Design review of an antibody Fv against HoxL

The target was the hydrogenase expression/formation protein HoxL from Cupriavidus necator: MCIGIPMQVMAIEPGYAVCAGRGERRRVSSALVGDCQQGDWLLVFLDSARERIDALRAHEIDATLDMLQAALLGLDASEAQPRFELPSAMAREDLAVLSNSRDSSSY

The starting antibody was: VH: EVQLVQSGAEVKKPGSSVKVSCKASGGTFSIYAISWVRQAPGQGLEWMGGIIPELGTTNYAQKFQGRVTITADESTSTAYMELSSLRSEDTAVYYCARALYDDWYIFSWGQGTLVTVSS VL: NFMLTQPHSVSESPGKTVTISCTRSSGKIKNNFVYWYQQRPGSAPTTVIYRFFYRASGVPDRFSGSIDSSSNSASLTISGLKTEDEADYYCQSFDVSLNTVVFGGGTKLTVL

Predicted starting complex, target first:
């Protein structure tokens, strides 16, 4: 199942947006959503923006993905940490502490 | 544990400029935005602008467009804010803040730098 | 472009609950995340709530954030109020059209 992820536009390039979300950065095609601006939230599938969404919807999707990730790691839902919470940034990225990139890929 | 240390207080004449430094420690400097926020005495917070060093982009609040310049030096993990054509109403505490790209969400604040503009 | 309006001051007794509102003047509150900062006298602000609802690290669970679409507002609620909660509180959001950060005017919380 292809689950889109919410990503926020950081910068605009012709036909593309540099976006960030869930600990990743992607250069995504903006062809399907048209003009977007820095700060817009997009629902991204692979390397394509499919839909412009509001912040509440982005939160709802991220919360669902966080619950799914916690379930896959065998964590209690109360122990799930929001992806945009500030860890010790370097240790979190270095350790793959939430296994976000590794365990997400083992979906 | 992210720490931001700003340069010391300054007293300036109207019409001059001021450059405040903000040295960051803890974490990778380039993966965070640096935001500048000021607070006049007895007043609220006012966003001036910020820089995303990794993307090389700066954003300025419209009120300060043309008077503020924000730069960063990744080799020293230091950001700078320069405000020109100073007026008495620019008297304020100037904060640097380390932010995530997510709507400029601030997770760490510097100690503040008092800039007093008086003749 | 929009403004965020907060009550100028609120007060309440220790142990009680207080709610600080943050009303958006144009466009929907749900369109852009709201963040909350606490500033004690003489200190730099610190982060309390991010992305409408989440507590920052080290923030007690008696602090919570919410939104209400019908009043077009976000709120910070502090239950079990303690004297150390006496501070100024600011909401913040992002105005995409102006590519700028917007702060609310701030609310002074007094704990009597």
């Amino acid at each position: 199942m292809c689950i889109g992820i919410p990503m926020q536009v950081m910068a605009i390039e012709p036909g593309y947006a540099v976006c960030a979300g869930r600990g990743e950065r992607r250069r995504v095609s903006s062809a399907l959503v048209g003009d977007c601006q820095q700060g817009d939230w997009l629902l991204v599938f692979l390397d394509s923006a499919r839909e412009r969404i509001d912040a509440l919807r982005a939160h709802e999707i991220d919360a669902t993905l966080d619950m799914l990730q916690a379930a896959l790691l065998g964590l209690d839902a109360s122990e799930a940490q929001p992806r945009f919470e500030l860890p010790s940034a370097m240790a979190r990225e270095d350790l793959a502490v939430l296994s976000n990139s590794r365990d997400s890929s083992s979906y | 544990e992210v720490q931001l240390v700003q340069s010391g207080a300054e007293v300036k004449k109207p019409g001059s400029s001021v450059k405040v430094s903000c040295k960051a420690s803890g974490g990778t400097f380039s993966i965070y935005a640096i935001s500048w926020v000021r607070q006049a005495p007895g007043q609220g917070l006012e966003w001036m602008g910020g820089i995303i060093p990794e993307l090389g982009t700066t954003n300025y609040a419209q009120k300060f467009q043309g008077r503020v310049t924000i730069t960063a030096d990744e080799s020293t993990s230091t950001a700078y804010m320069e405000l020109s054509s100073l007026r008495s109403e620019d008297t304020a505490v100037y904060y640097c803040a380390r932010a995530l790209y997510d709507d400029w969400y601030i997770f760490s604040w510097g100690q503040g730098t008092l800039v007093t503009v008086s003749s | 472009n929009f403004m965020l309006t907060q009550p100028h001051s609120v007060s309440e007794s220790p142990g009680k609950t207080v709610t600080i509102s943050c009303t958006r003047s144009s466009g929907k509150i749900k369109n852009n995340f709201v963040y909350w900062y606490q500033q004690r006298p003489g200190s730099a602000p610190t982060t309390v709530i991010y992305r409408f609802f989440y507590r920052a690290s080290g923030v007690p669970d008696r602090f919570s954030g919410s939104i209400d679409s019908s009043s077009n507002s976000a709120s910070l609620t502090i239950s079990g109020l303690k004297t150390e909660d006496e501070a100024d509180y600011y909401c913040q959001s992002f105005d995409v059209s102006l590519n700028t950060v917007v702060f609310g005017g701030g609310t002074k919380l007094t704990v009597l």

Residues are numbered sequentially along each chain, not by an antibody scheme. All structures and binding effects were model predictions, and experiments might show otherwise.

At the start, the light chain covered target Trp41 and the helix bearing Ala55, Leu56 and His59, largely with aromatic side chains. Light-chain Lys30 and Arg51 formed salt bridges with target Asp54 and Asp62, respectively. The heavy chain met target strand residues Gln8, Met10 and Arg25.

The first mutant combined heavy-chain Leu100Asn with light-chain Lys30Ile and Tyr54Phe, and was predicted to bind far more weakly than the start. It could not be placed reliably on the target. Isoleucine cannot reproduce the lysine's salt bridge to target Asp54, and phenylalanine lacks the hydroxyl of the tyrosine that had hydrogen-bonded to target His59. The leucine had only grazed target Phe84. No single replacement could be blamed, and the start remained the current lead.

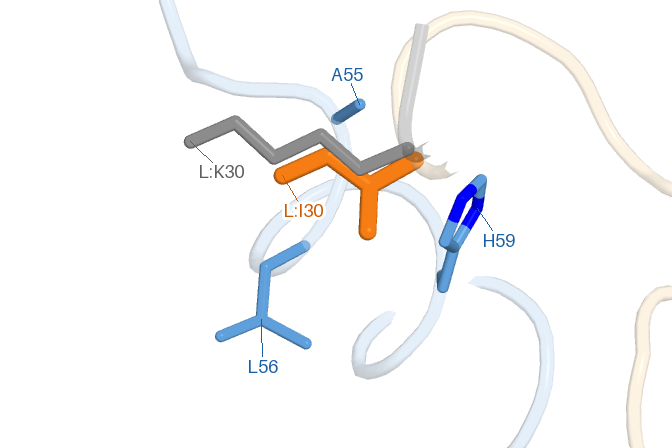
Light-chain Lys30Ile near target Ala55, Leu56 and His59, with the old binder overlaid on the new pose, the old side chain gray, the new one orange and target residues blue. Only one of the repeated predictions is pictured each time, with dashes for its possible hydrogen bonds; a bond that most other predictions lack is treated as absent in the text.

Adopting light-chain Lys30His and Asn31Met would probably have loosened the predicted hold on the target. Both positions kept their backbone hydrogen bonds to the target helix, but the salt bridge to Asp54 became a hydrogen bond, as suits a mostly uncharged histidine. The antibody also shifted, and heavy-chain Asp103 lost a hydrogen bond to target Gln8. Either loss may have mattered, and neither replacement was kept.

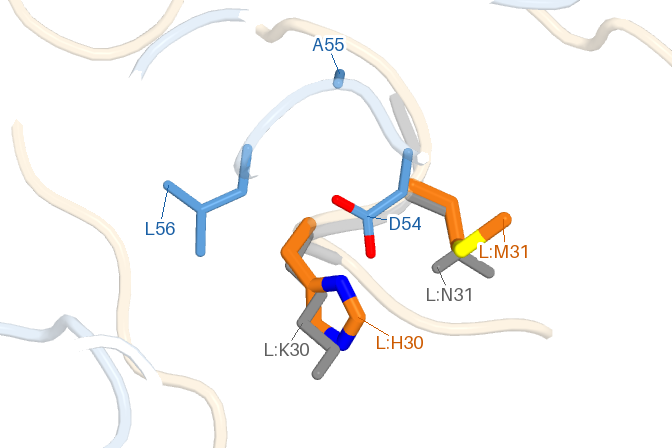
Light-chain Lys30His and Asn31Met in overlay, beside target Asp54, Ala55 and Leu56.

Heavy-chain Asp102Ile was evaluated with light-chain Lys30Arg and Phe94Trp, and the set slightly helped predicted binding. Arginine preserved the lysine's charge and contacts. Isoleucine packed against target Gln8, which the aspartate had hardly reached, whereas tryptophan made less contact with target Gly39 than phenylalanine had. The pose moved, costing heavy-chain Asp103 a hydrogen bond to Gln8. Added nonpolar packing may have narrowly outweighed these losses, and this mutant became the current lead.

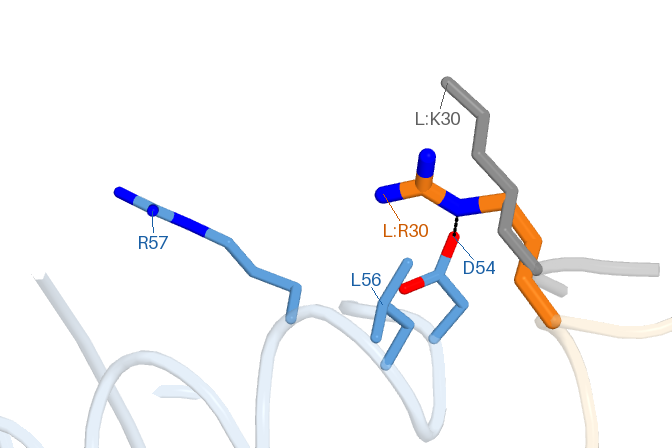
Light-chain Lys30Arg with target Asp54, Leu56 and Arg57.

For heavy-chain Thr57Ile with light-chain Ala56Pro, the computed verdict was a more stable complex. Neither old residue had made lasting contact. Now isoleucine rested on target Ala11, plausibly extending the nonpolar contact around Met10, and proline brushed target Pro87. As the pose adjusted, heavy-chain Asp103 gained a backbone hydrogen bond to target Gln8. Both replacements were carried forward, their separate contributions unknown.

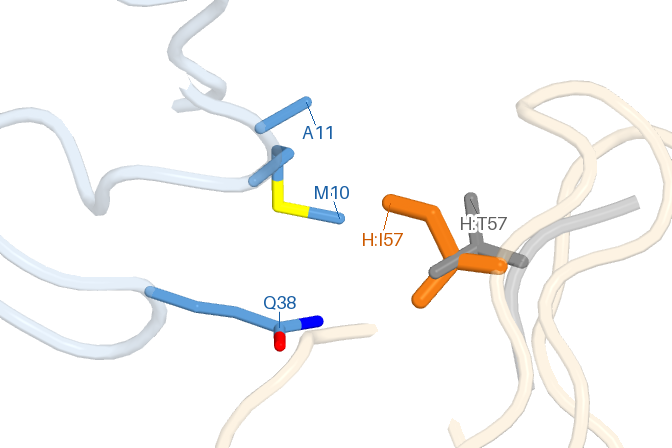
Heavy-chain Thr57Ile in overlay, near target Met10, Ala11 and Gln38.

Against the current lead, heavy-chain Asn59Glu with light-chain Pro56Ile and Ser57Thr was predicted to bind far more weakly. All three positions had been marginal contacts. Glutamate now paired with target Arg25, isoleucine lay against target Arg83, and threonine hydrogen-bonded to target Arg83 and Glu85. These gains did not explain the result, but they arose in a different pose, which may have fitted worse overall. The mutant was dropped.

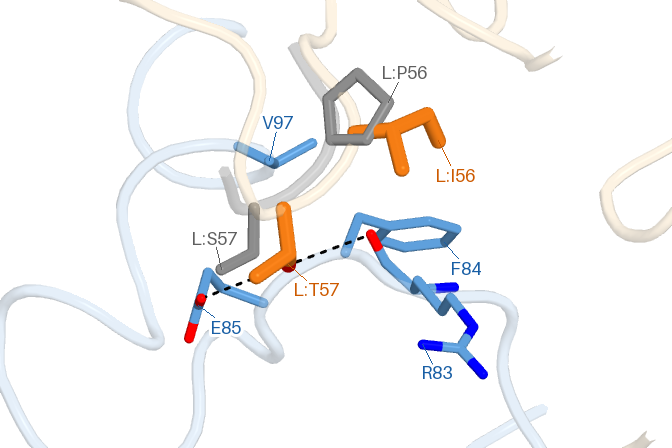
Light-chain Ser57Thr and Pro56Ile in overlay, with target Arg83, Phe84 and Glu85.

Had heavy-chain Ile102Tyr and light-chain Arg51Tyr been adopted, the modelled hold would have been far weaker. No dependable pose emerged. In the current lead, the isoleucine nestled among target Gln8, Met10 and Gln38, while the arginine lay on target Trp41 and paired with Asp62. Crowding by one tyrosine, or loss of charge with the other, could have been responsible.

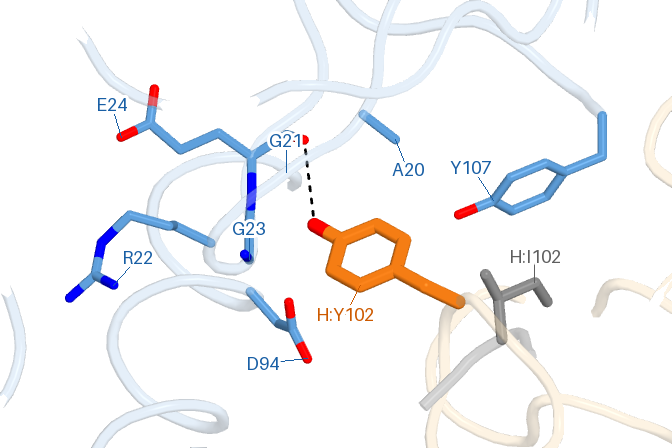
Heavy-chain Ile102Tyr in overlay, with target residues including Ala20, Gly21 and Arg22.

Evaluation of heavy-chain Tyr105Ile with light-chain Arg51Leu showed a large loss of predicted binding, again without a trustworthy pose. The tyrosine had only skimmed target Phe84 and Leu86, whereas leucine could not replace the arginine's salt bridge to target Asp62. Two poor mutants now implicated light-chain Arg51, although neither isolated it. The current lead stood.

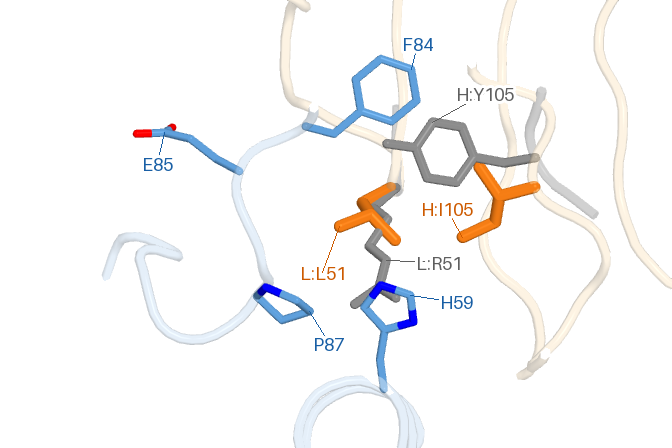
Light-chain Arg51Leu and heavy-chain Tyr105Ile in overlay, with target His59, Phe84, Glu85 and Pro87.

Heavy-chain Trp104Gln with light-chain Thr100Ser was computed to stabilize binding. Neither position touched the target consistently before or after, so direct contacts offered no explanation. Elsewhere, light-chain Trp94 gained a hydrogen bond to the backbone of target Gln38, perhaps because smaller side chains let the loops settle differently. Both replacements entered the current lead.

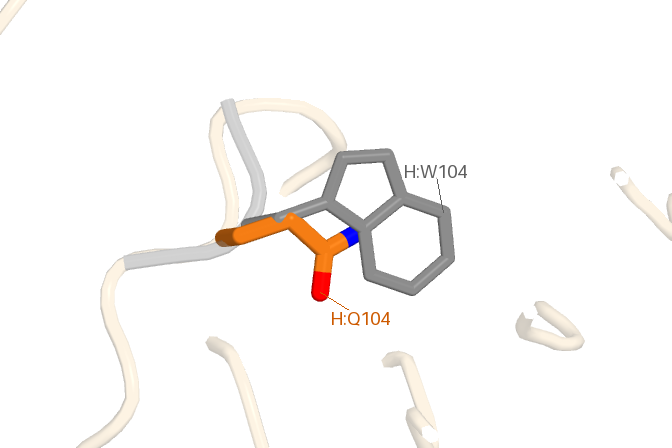
Heavy-chain Trp104Gln, with no target residue near enough to draw.

A mutant carrying heavy-chain Leu55Trp and Tyr105Met with light-chain Phe33Ile was expected to bind far more weakly than the current lead. Its placement was uncertain. The leucine had covered target Met10, the phenylalanine had fitted against target Trp41, Ala55 and His59, and the tyrosine had been peripheral. Tryptophan may have been too bulky, or isoleucine a poor substitute for a flat ring. None was retained.

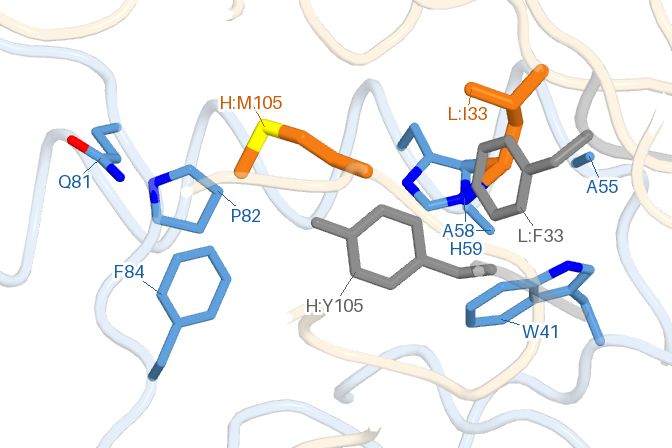
Light-chain Phe33Ile and heavy-chain Tyr105Met, with target residues including Trp41, Ala55, His59 and Phe84.

With heavy-chain Ile57Met and Asp103Leu and light-chain Tyr54Met, the target was predicted to be held about as tightly as before. Heavy-chain position 57 traded target Met10 for Ala11, and position 103 let go of target Gln8. The light-chain methionine kept contact with target Pro82 but lost His59. New packing, including heavy-chain Ile52 on target Met10, may have compensated. The two lost hydrogen bonds thus seemed dispensable here, but the current lead was unchanged.

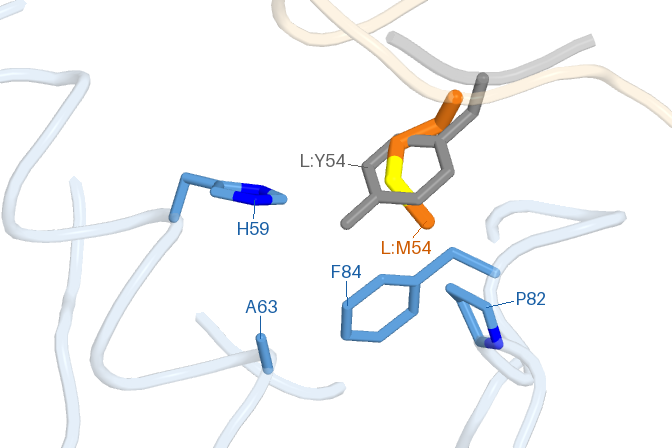
Light-chain Tyr54Met with target His59, Ala63, Pro82 and Phe84.

Heavy-chain Asp103His was assessed with light-chain Phe33Tyr and Trp94Lys, and together they greatly hurt predicted binding. No reliable pose was found. The aspartate and tryptophan had hydrogen-bonded to target Gln8 and Gln38, respectively, and the new tyrosine may have forced a hydroxyl into close packing beside target Trp41. Suspicion again fell on changing light-chain Phe33, without proof, and the set was discarded.

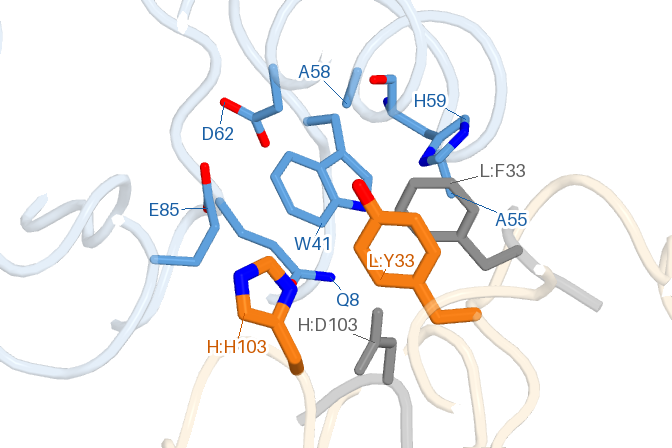
Light-chain Phe33Tyr and heavy-chain Asp103His, with target residues including Gln8, Trp41, Ala55 and His59.

The computed verdict on heavy-chain Thr58Ile with light-chain Asn31Asp was neutral. Heavy-chain position 58 stayed out of steady contact. The aspartate kept the backbone hydrogen bond to target Ala55 but brought a like charge near target Asp54. Light-chain Arg51 lost a salt bridge to target Glu85, possibly offset by heavy-chain Tyr101 engaging target Phe84. The pair was not kept.

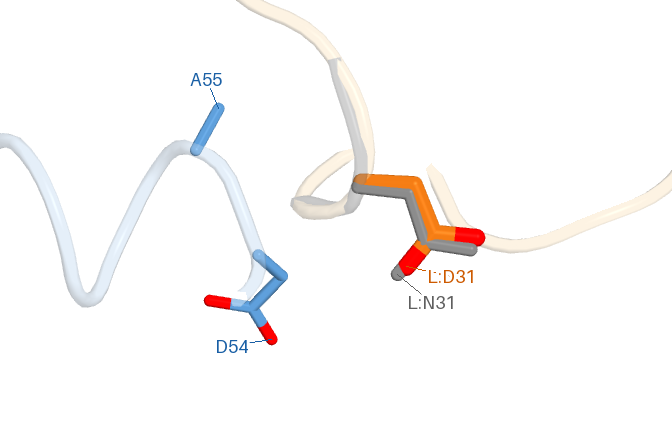
Light-chain Asn31Asp beside target Asp54 and Ala55.

Heavy-chain Phe107Gln with light-chain Asn31Asp was predicted to bind about as well as the current lead. Where phenylalanine no longer made steady contact, glutamine hydrogen-bonded to the backbone of target Glu85 and leaned on Leu86. The aspartate behaved as before. Heavy-chain Leu55 and Tyr101 came off target Met10, perhaps cancelling the gain, and the current lead stayed.

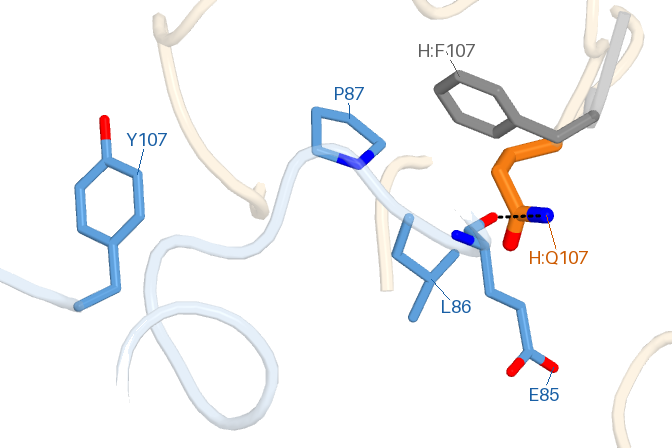
Heavy-chain Phe107Gln with target Glu85, Leu86, Pro87 and Tyr107.

Adopting heavy-chain Ala99Ser with light-chain Asn31Asp would have left the expected hold about equal. Neither alanine nor serine engaged the target, and the aspartate again kept its backbone bond despite the nearby negative charge. Heavy-chain Thr28 and Ile31 gained packing on target Leu95, while some packing on target Met10 was lost, an apparently even trade. Neither replacement went forward.

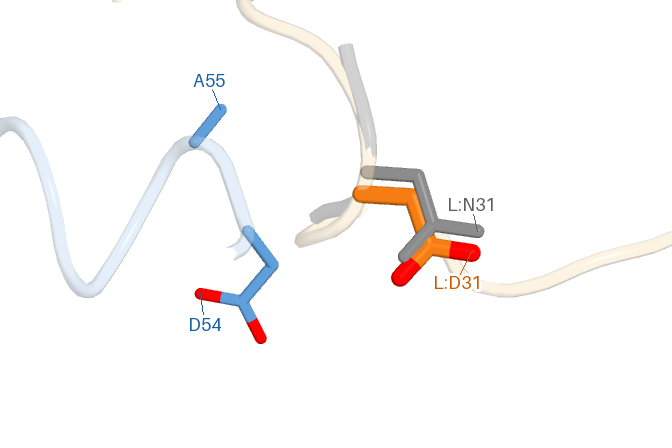
Light-chain Asn31Asp with target Asp54 and Ala55.

Light-chain Arg30Tyr and Asn32Trp were evaluated together and neither helped nor hurt modelled binding appreciably. Tyrosine gave up the salt bridge to target Asp54 but preserved the packing and backbone bonds. Tryptophan hydrogen-bonded to the backbone of target Gly39, where asparagine had merely grazed target Ala55. The pose shifted and heavy-chain contacts rearranged. The positive charge therefore appeared replaceable in this setting, though the pair was not taken up.

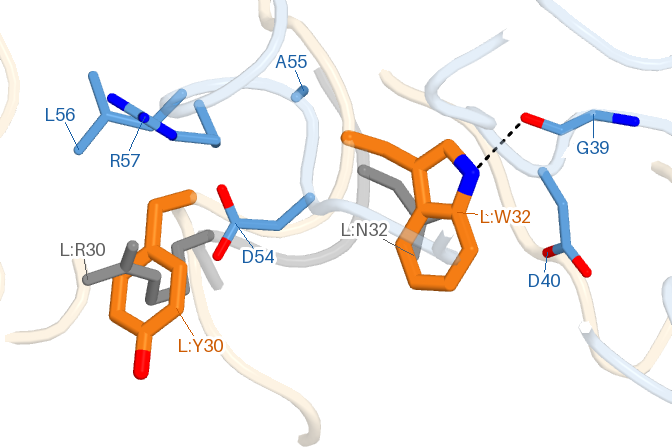
Light-chain Arg30Tyr and Asn32Trp, with target residues including Gly39, Asp54, Ala55 and Leu56.

The best design carried heavy-chain Thr57Ile, Asp102Ile and Trp104Gln with light-chain Lys30Arg, Ala56Pro, Phe94Trp and Thr100Ser. It had a confidently modelled interface and was predicted to bind far better than the start: VH: EVQLVQSGAEVKKPGSSVKVSCKASGGTFSIYAISWVRQAPGQGLEWMGGIIPELGITNYAQKFQGRVTITADESTSTAYMELSSLRSEDTAVYYCARALYIDQYIFSWGQGTLVTVSS VL: NFMLTQPHSVSESPGKTVTISCTRSSGKIRNNFVYWYQQRPGSAPTTVIYRFFYRPSGVPDRFSGSIDSSSNSASLTISGLKTEDEADYYCQSWDVSLNSVVFGGGTKLTVL

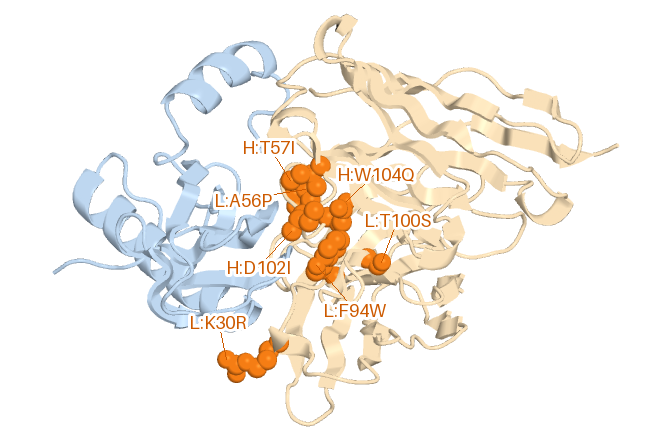
The final complex, with the target pale blue, the antibody pale orange and side chains that differ from the start as orange spheres.

Overall, the predictions favored a light chain that kept Phe33 against target Trp41, Ala55 and His59, and Arg51 paired with target Asp62 and Glu85. Light-chain Phe52, Phe53 and Ile67 covered target Leu56 but were never varied. Light-chain positions 30 and 31 held the helix through their backbones and allowed some variety: lysine, arginine or tyrosine at 30, and asparagine or aspartate at 31.

On the heavy chain, the predictions favored hydrophobic cover of target Met10 by Leu55, Ile57, Tyr101 and Ile102, with Glu54 opposite target Arg25. They argued against replacing light-chain Phe33 or Arg51, placing large aromatics at heavy-chain 55 or 102, and adding peripheral contacts at the cost of the established pose. Because every mutant combined replacements, each of these preferences remained an inference.